Designing a minibinder against a CATRA-associated small protein

The target was a CATRA-Associated Small Protein domain-containing protein from Pseudofrankia, or possibly one domain of it.

Target sequence: MGSSPVPADNREQALLTLSLARRWRLSAEQWDEVNKTLTELWKALRAGNPAAFAEAADDLLFFGPPREVTDVDGTVVEPAPGKIQERLNTLIHTLTDPSASLAPSDSRHPDRTKP

Starting minibinder, 94 residues: SYEERRRIELIETLKEFISLVEEYISNLENGASKEKKRNVFFKIMVLIQTADFASLLPISLKLADVLKNKKGDEQIKELKEVLEMFKKLLKEVQ

Structure prediction before any mutation:
Amino acid sequence: MGSSPVPADNREQALLTLSLARRWRLSAEQWDEVNKTLTELWKALRAGNPAAFAEAADDLLFFGPPREVTDVDGTVVEPAPGKIQERLNTLIHTLTDPSASLAPSDSRHPDRTKP
Amino acid sequence: SYEERRRIELIETLKEFISLVEEYISNLENGASKEKKRNVFFKIMVLIQTADFASLLPISLKLADVLKNKKGDEQIKELKEVLEMFKKLLKEVQ
Repeated sequence: MGSSPVPADNREQALLTLSLARRWRLSAEQWDEVNKTLTELWKALRAGNPAAFAEAADDLLFFGPPREVTDVDGTVVEPAPGKIQERLNTLIHTLTDPSASLAPSDSRHPDRTKP
Repeated sequence: SYEERRRIELIETLKEFISLVEEYISNLENGASKEKKRNVFFKIMVLIQTADFASLLPISLKLADVLKNKKGDEQIKELKEVLEMFKKLLKEVQ
């Protein structure tokens, strides 16, 4: 039976990328594109499609600004909106604990544990 | 001092960029596996995002563009150009 849909190296790389994303400062338009990419990453994970997972993780990584980049051209940048922060945290939890599910055993904050 | 520590960090970061870009070029030229190429690509992209030096920004932006938007012989050619930009900066700061 065994299911190992995402290789460990790809999973670890995605975890680092998601962790970096929590600290990004991007425009609202860029956050919209990140949100679409997080959806693709989630879909690939649920489908057990390692190639699509790796591609979505690479797409996500490309949104990361170089660290020295600031608001030099007056573009308004912001941290991830709360909804996107929750999505990032959910993906990190799911990738860290493969037994995590849509119906968590702790009901205190069910929205934080939903995909 | 802070300034001397920052200069040493810049030198080390430049050496790391050079090593990774050289490895990526070699992987492309030698037909390395997709997984090996992806691992080096990942390290380069993380370094682009974590290196905290304004002097690296123009080179880092070009490197990211080449990695994302070029392919084949054009990508290899432009990676070699980026490699020379890093080497030139390294010589200037040493």

The site on the target had a helical part (Q13, L16, T17, L20, A54, E55, D58 and L61 to F63) and a loop part (W24, G64 to V69 and V72). The binder faced it with its second and third helices and the loop between them. All structures and binding changes were computed, and none was measured in the lab. Each variant was built on the best design so far, the baseline, and compared with it.

The first variant combined M45F and K68M. Binder M45 had rested against target L61 and F62, and binder K68 against F62. The pair underperformed in silico and was dropped. Both new side chains kept the same partners, while binder E35 came near the like-charged target D9 and binder R38 gained a hydrogen bond to target Q13. Charge repulsion or a poorly fitting ring may have contributed, but neither swap could be blamed individually.

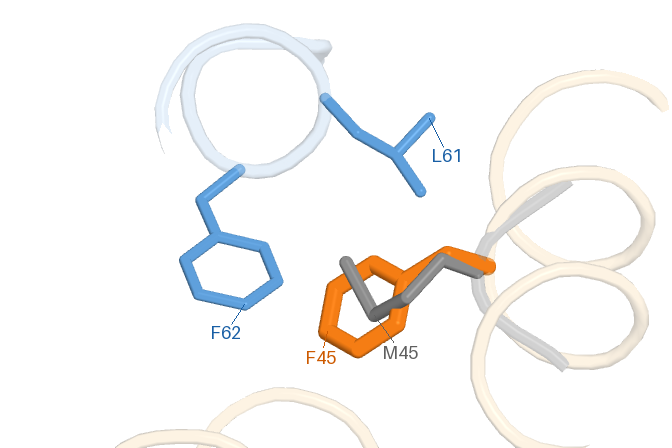
M45F beside target L61 and F62, with the old side chain gray, the new one orange and target residues blue. The close-ups each come from a single predicted structure, whose polar contacts are dashed; only those that persist from model to model count as bonds in the text.

A64K lengthened a third-helix alanine that had only grazed target F62. Predicted binding was improved, and this became the baseline. The lysine lay against target F62 and hydrogen-bonded to the backbone of target F62 and G64. Binder R38 also bonded to target Q13, and binder Q49 leaned on target W24. A long side chain with a donor at its tip probably reached backbone carbonyls that alanine could not.

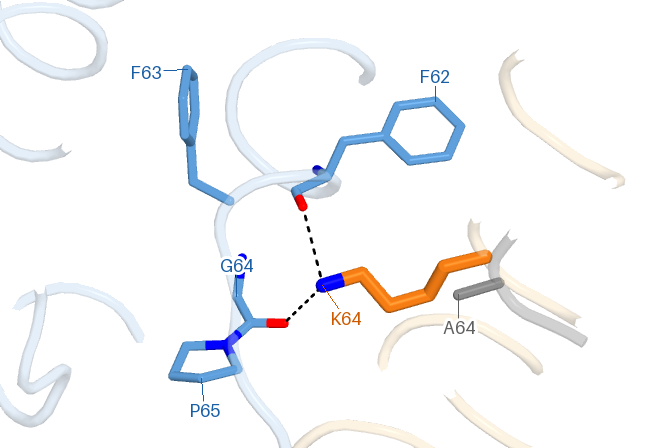
A64K with target F62, F63, G64 and P65.

F42Y added a hydroxyl to the binder ring that sat among target Q13, L16 and L61. The modelled interaction got weaker, so phenylalanine stayed. Tyrosine formed hydrogen bonds to target T17 and the backbone of target A57 but lost L16, and binder Q49 slipped off target W24. The new polar bonds apparently did not make up for the lost hydrophobic packing.

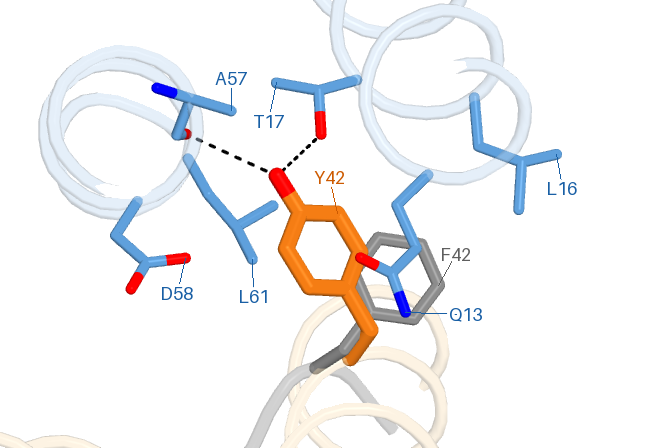
F42Y with target Q13, L16, T17, A57, D58 and L61.

S60L and L61F came together, at binder positions that had no steady target contact in this baseline. The variant outperformed it in silico, and both swaps were carried forward. Binder L60 settled against target P66, and binder F61 against P66 and V69. Binder R38 gained packing against target D58, while binder Q49 lost its hydrogen bond to the target L61 backbone. Better cover of the loop's nonpolar side chains was a plausible cause, though the two swaps were not separated here.

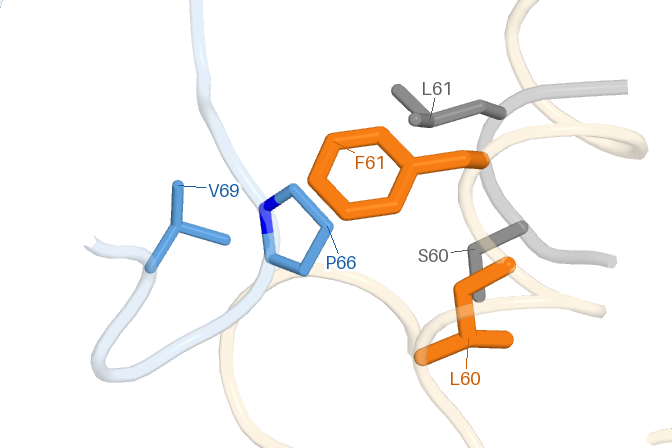
S60L and L61F with target P66 and V69.

The same binder positions then received L60H and F61L, replacing the leucine on target P66 and the phenylalanine on P66 and V69. Predicted binding was essentially unchanged, and the baseline stood. Both new residues still touched P66, but the V69 contact was gone. Binder I48 gained a backbone hydrogen bond with target R67, and binder Q49 regained its bond to the target L61 backbone. Either covering P66 was enough, or these gains offset the loss.

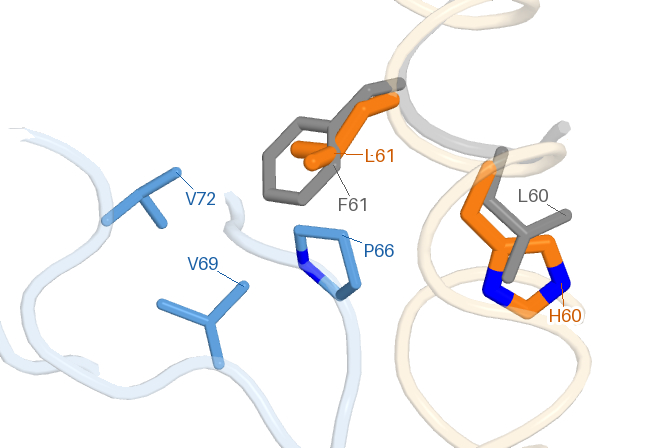
L60H and F61L with target P66, V69 and V72.

K88E reversed a charge on the binder's fourth helix, where the lysine made no lasting contact with the target. It was predicted to be neutral and was not kept. The glutamate also stayed clear of the target, as suited a position outside the interface. Binder F61 lost touch with target V69, again at no evident cost.

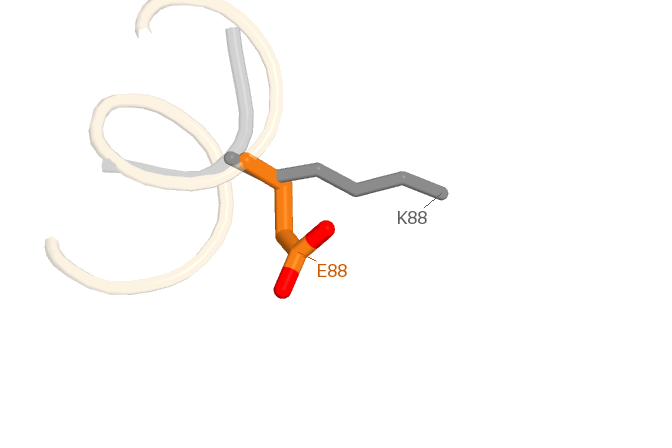
K88E, with no target residue close enough to be drawn.

In the binder's connecting loop, A51H replaced an alanine that just brushed target R67. The modelled interaction stayed about the same, and alanine was retained. Histidine only skimmed target R67 and E68, so its extra bulk seemed to find little to hold.

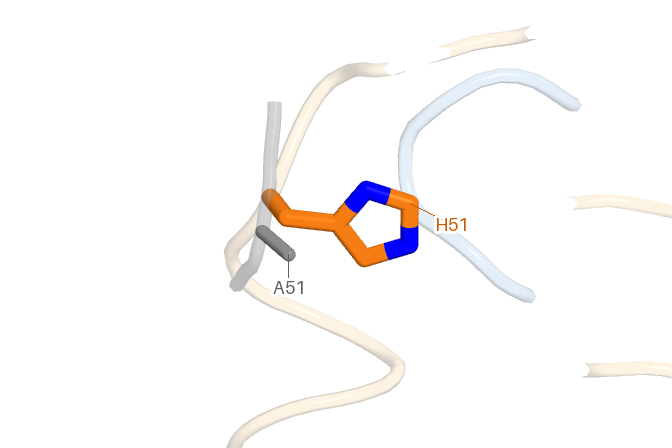
A51H, with no target residue near enough to appear.

V46L enlarged a second-helix residue that had nestled against target L16. Predicted binding was reduced, and the swap was set aside. Leucine lost L16 and made only a glancing contact with target L20. Although both side chains were hydrophobic, the shorter, beta-branched valine probably had the better shape for this spot.

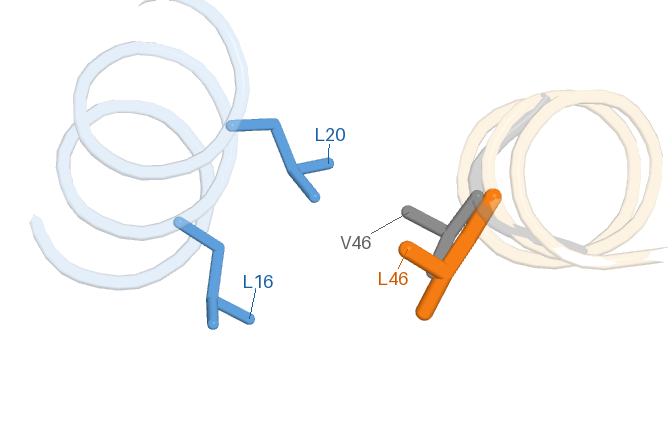
V46L with target L16 and L20.

The next variant paired F42L with L57S. Binder F42 had touched target Q13, L16 and L61, and binder L57 had covered target P66 and V69. This combination underperformed by a wide margin in silico and was discarded. Binder L42 lost target L16, and serine left P66 and V69 for a faint contact with target E68. Binder F41 also came away from target D58, and binder L67 from target F62. Thinner packing at both ends of the site probably mattered, though each swap's share was unknown.

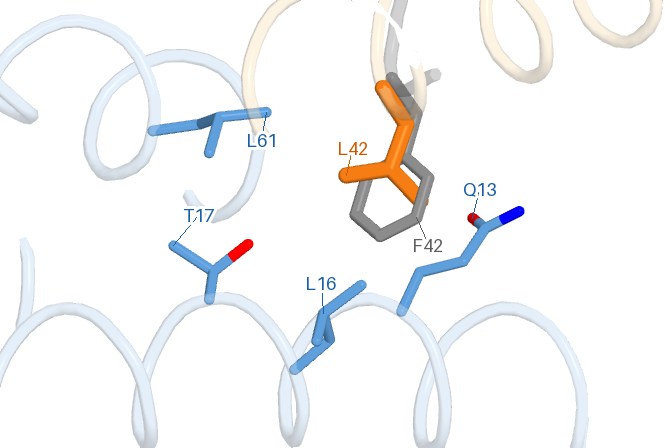
F42L with target Q13, L16, T17 and L61.

F42L was also tried with N39K, which replaced a binder asparagine hydrogen-bonded to target Q13, one of the neighbours of binder F42. The modelled interaction became much weaker, and neither swap was kept. Lysine lost the hydrogen bond and hardly reached Q13. This time the leucine held target Q13 and L16 but lost L61. Leucine seemed too small to span the patch, and the missing polar bond may have added to the cost.

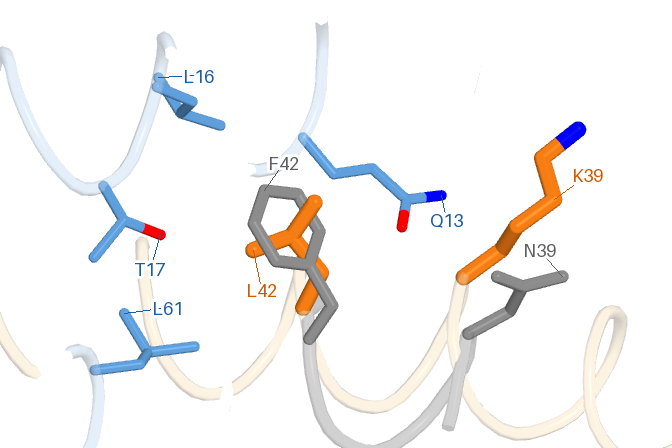
N39K and F42L with target Q13, L16, T17 and L61.

Another variant joined F42L, at the ring among target Q13, L16 and L61, to T50Q, at a binder threonine in marginal contact with target L20 and R67. It was predicted to be strongly deleterious and was dropped. The leucine lost target L16, and glutamine only brushed R67. Binder A51 gained a backbone hydrogen bond with target R67, binder D52 moved away from the like-charged target E68, and binder R38 lost packing against target D58. The smaller residue at 42 was a recurring suspect, but these mixed changes did not explain the size of the drop.

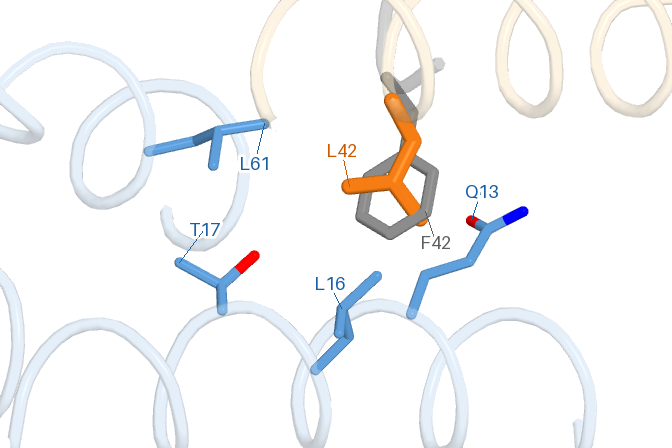
F42L among target Q13, L16, T17 and L61.

F41R put a positive charge in place of a binder ring that had lain against target D58 and F62. The modelled interaction got stronger, making this the new baseline. Arginine formed a salt bridge with D58 and kept the F62 contact, while binder R38 gave up its own bridge to D58. Binder Q49 regained its bond to the target L61 backbone and lost packing against target W24. Arginine likely suited this mixed surface, offering a charged tip to the aspartate and a long stem to the aromatic ring.

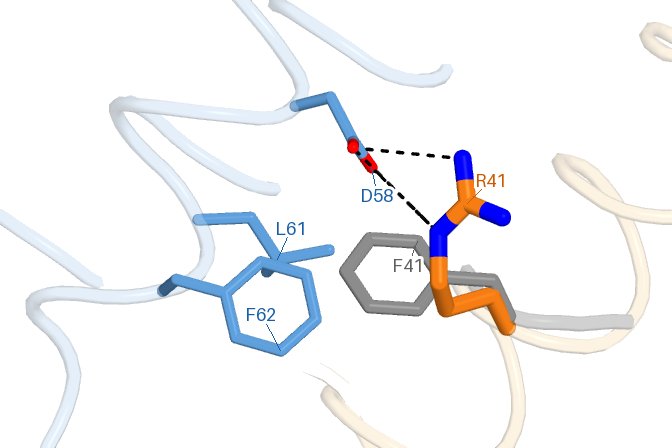
F41R with target D58, L61 and F62.

F61L, now on its own, restored the starting leucine where binder F61 touched target P66 and V69. The swap was predicted to be neutral, and F61 stayed. Leucine kept P66 and lost V69. The ring therefore looked dispensable, which hinted that the earlier gain from S60L and L61F owed more to position 60.

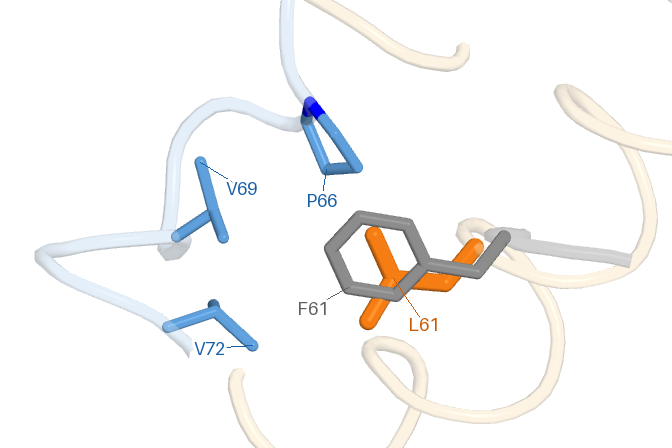
F61L with target P66, V69 and V72.

K64W exchanged the binder lysine that hydrogen-bonded to the backbone of target F62 and G64. It performed on a par with the baseline in silico and was not adopted. Tryptophan kept the bond to F62 and spread over target G64, P65 and P66, while binder L57 lost target P66. Like lysine, it offered reach and a hydrogen-bond donor, suggesting that these mattered more than charge.

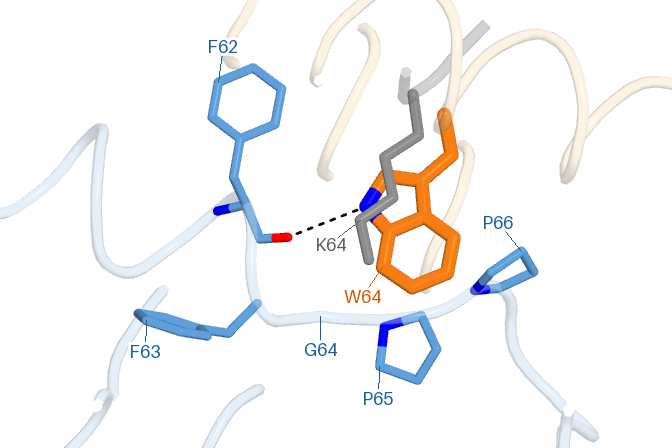
K64W with target F62, F63, G64, P65 and P66.

F42L was then made alone, again replacing the binder ring set among target Q13, L16 and L61. Predicted binding was reduced, so F42 remained. Leucine kept Q13 and L61 but lost L16. Every replacement at this position had lost one or other of the target's leucines, suggesting that phenylalanine's value lay in bridging them. The drop was smaller than in the paired variants, so their other swaps may have added costs, although the baseline had since changed.

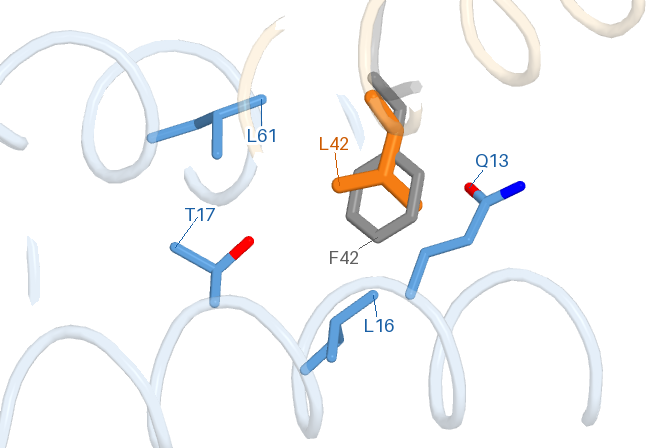
F42L alongside target Q13, L16, T17 and L61.

L60H by itself replaced the binder leucine resting on target P66. The modelled interaction held roughly steady, and leucine was kept. Histidine touched the same proline. The position seemed to accept either a ring or an aliphatic side chain able to reach P66, which the original serine had not reliably done.

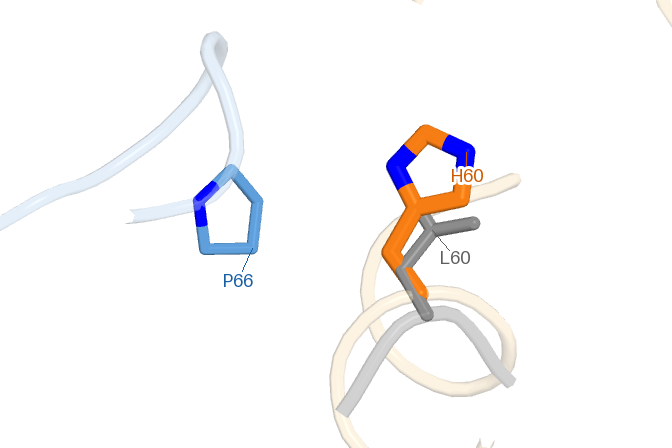
L60H with target P66.

K68E reversed the charge of the binder lysine lying against target F62. Predicted binding was about unchanged, leaving the baseline in place. Glutamate kept the F62 contact, though binder K64 lost its bond to the target G64 backbone. The contact probably relied on the side chain's hydrocarbon stem, whatever the charge at its end.

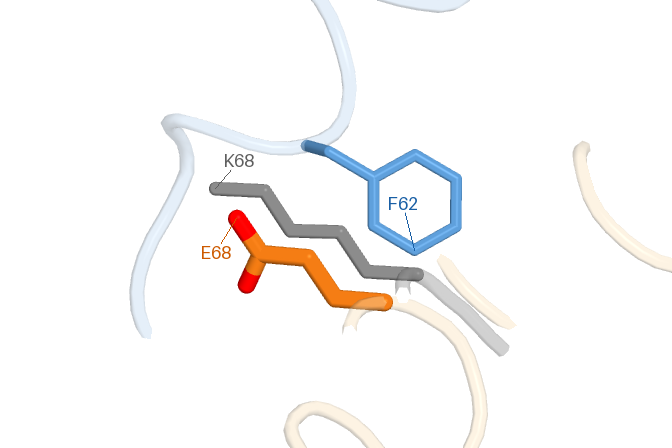
K68E with target F62.

I48M put an unbranched side chain where binder I48 met target P66. The result in silico was a near tie, and isoleucine stayed. Methionine kept P66, and its backbone formed a hydrogen bond with that of target R67. Either nonpolar residue seemed adequate, and the added bond brought no clear predicted benefit.

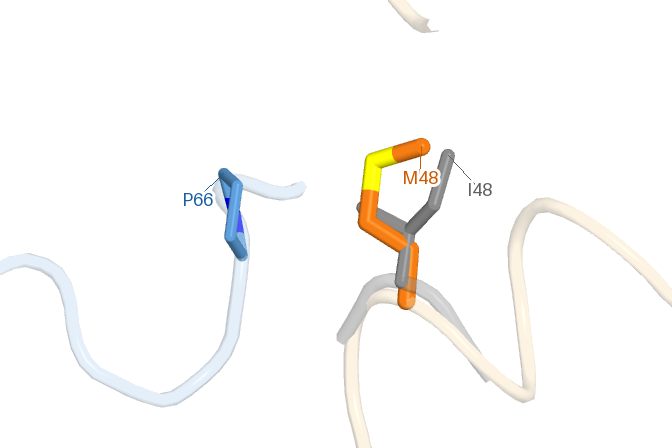
I48M with target P66.

Q49F replaced a binder glutamine that lay against target L20 and G64 and hydrogen-bonded to target W24 and the target L61 backbone. Predicted binding fell sharply, and the swap was rejected. Phenylalanine touched all of those residues but made none of the hydrogen bonds. Despite its hydrophobic surroundings, this spot likely needed an amide to satisfy the tryptophan NH and the backbone carbonyl, which a bulky ring would cover without pairing.

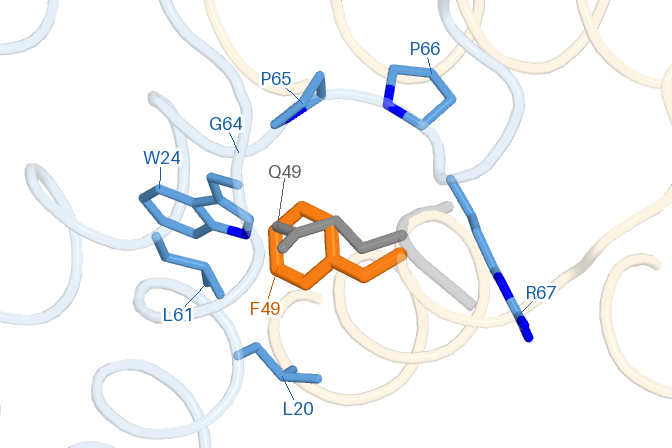
Q49F with target L20, W24, L61 and G64 to R67.

The best design overall carried F41R, S60L, L61F and A64K. It far outperformed the starting design in silico, and its interface was predicted with confidence.

Final sequence: SYEERRRIELIETLKEFISLVEEYISNLENGASKEKKRNVRFKIMVLIQTADFASLLPILFKLKDVLKNKKGDEQIKELKEVLEMFKKLLKEVQ

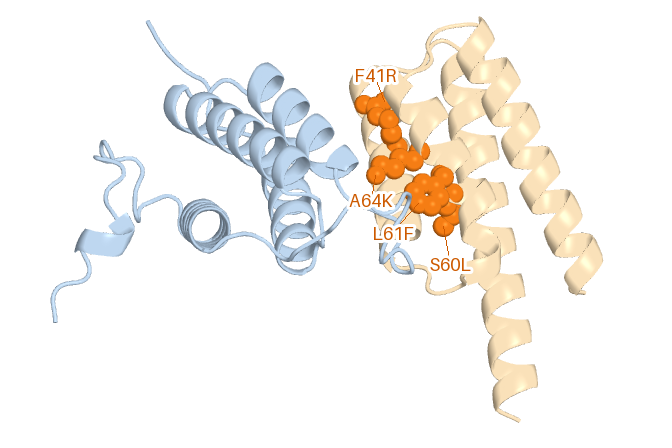
The final complex, with the target pale blue, the binder pale orange and side chains that differ from the start shown as orange spheres.

For this target, the predictions favored an interface built around the binder's second helix. Binder position 42 called for phenylalanine to bridge target L16 and L61, position 46 for a compact valine against target L16, and position 49 for glutamine to bond with target W24 and the nearby backbone. At binder 41, arginine was preferred to phenylalanine beside target D58 and F62. Binder N39, M45 and L57 looked worth preserving, though they were only changed alongside other swaps.

On the third helix, the predictions favored a long hydrogen-bond donor at binder 64, lysine or tryptophan, to reach the target F62 backbone. They also favored covering target P66 but allowed some choice: leucine or histidine at binder 60, phenylalanine or leucine at 61, and, from the second helix, isoleucine or methionine at 48. Binder 51, 68 and 88 tolerated histidine, glutamate and glutamate, respectively. The changes to avoid were leucine or tyrosine at binder 42, leucine at 46 and, most of all among the single swaps, phenylalanine in place of the hydrogen-bonding glutamine at 49.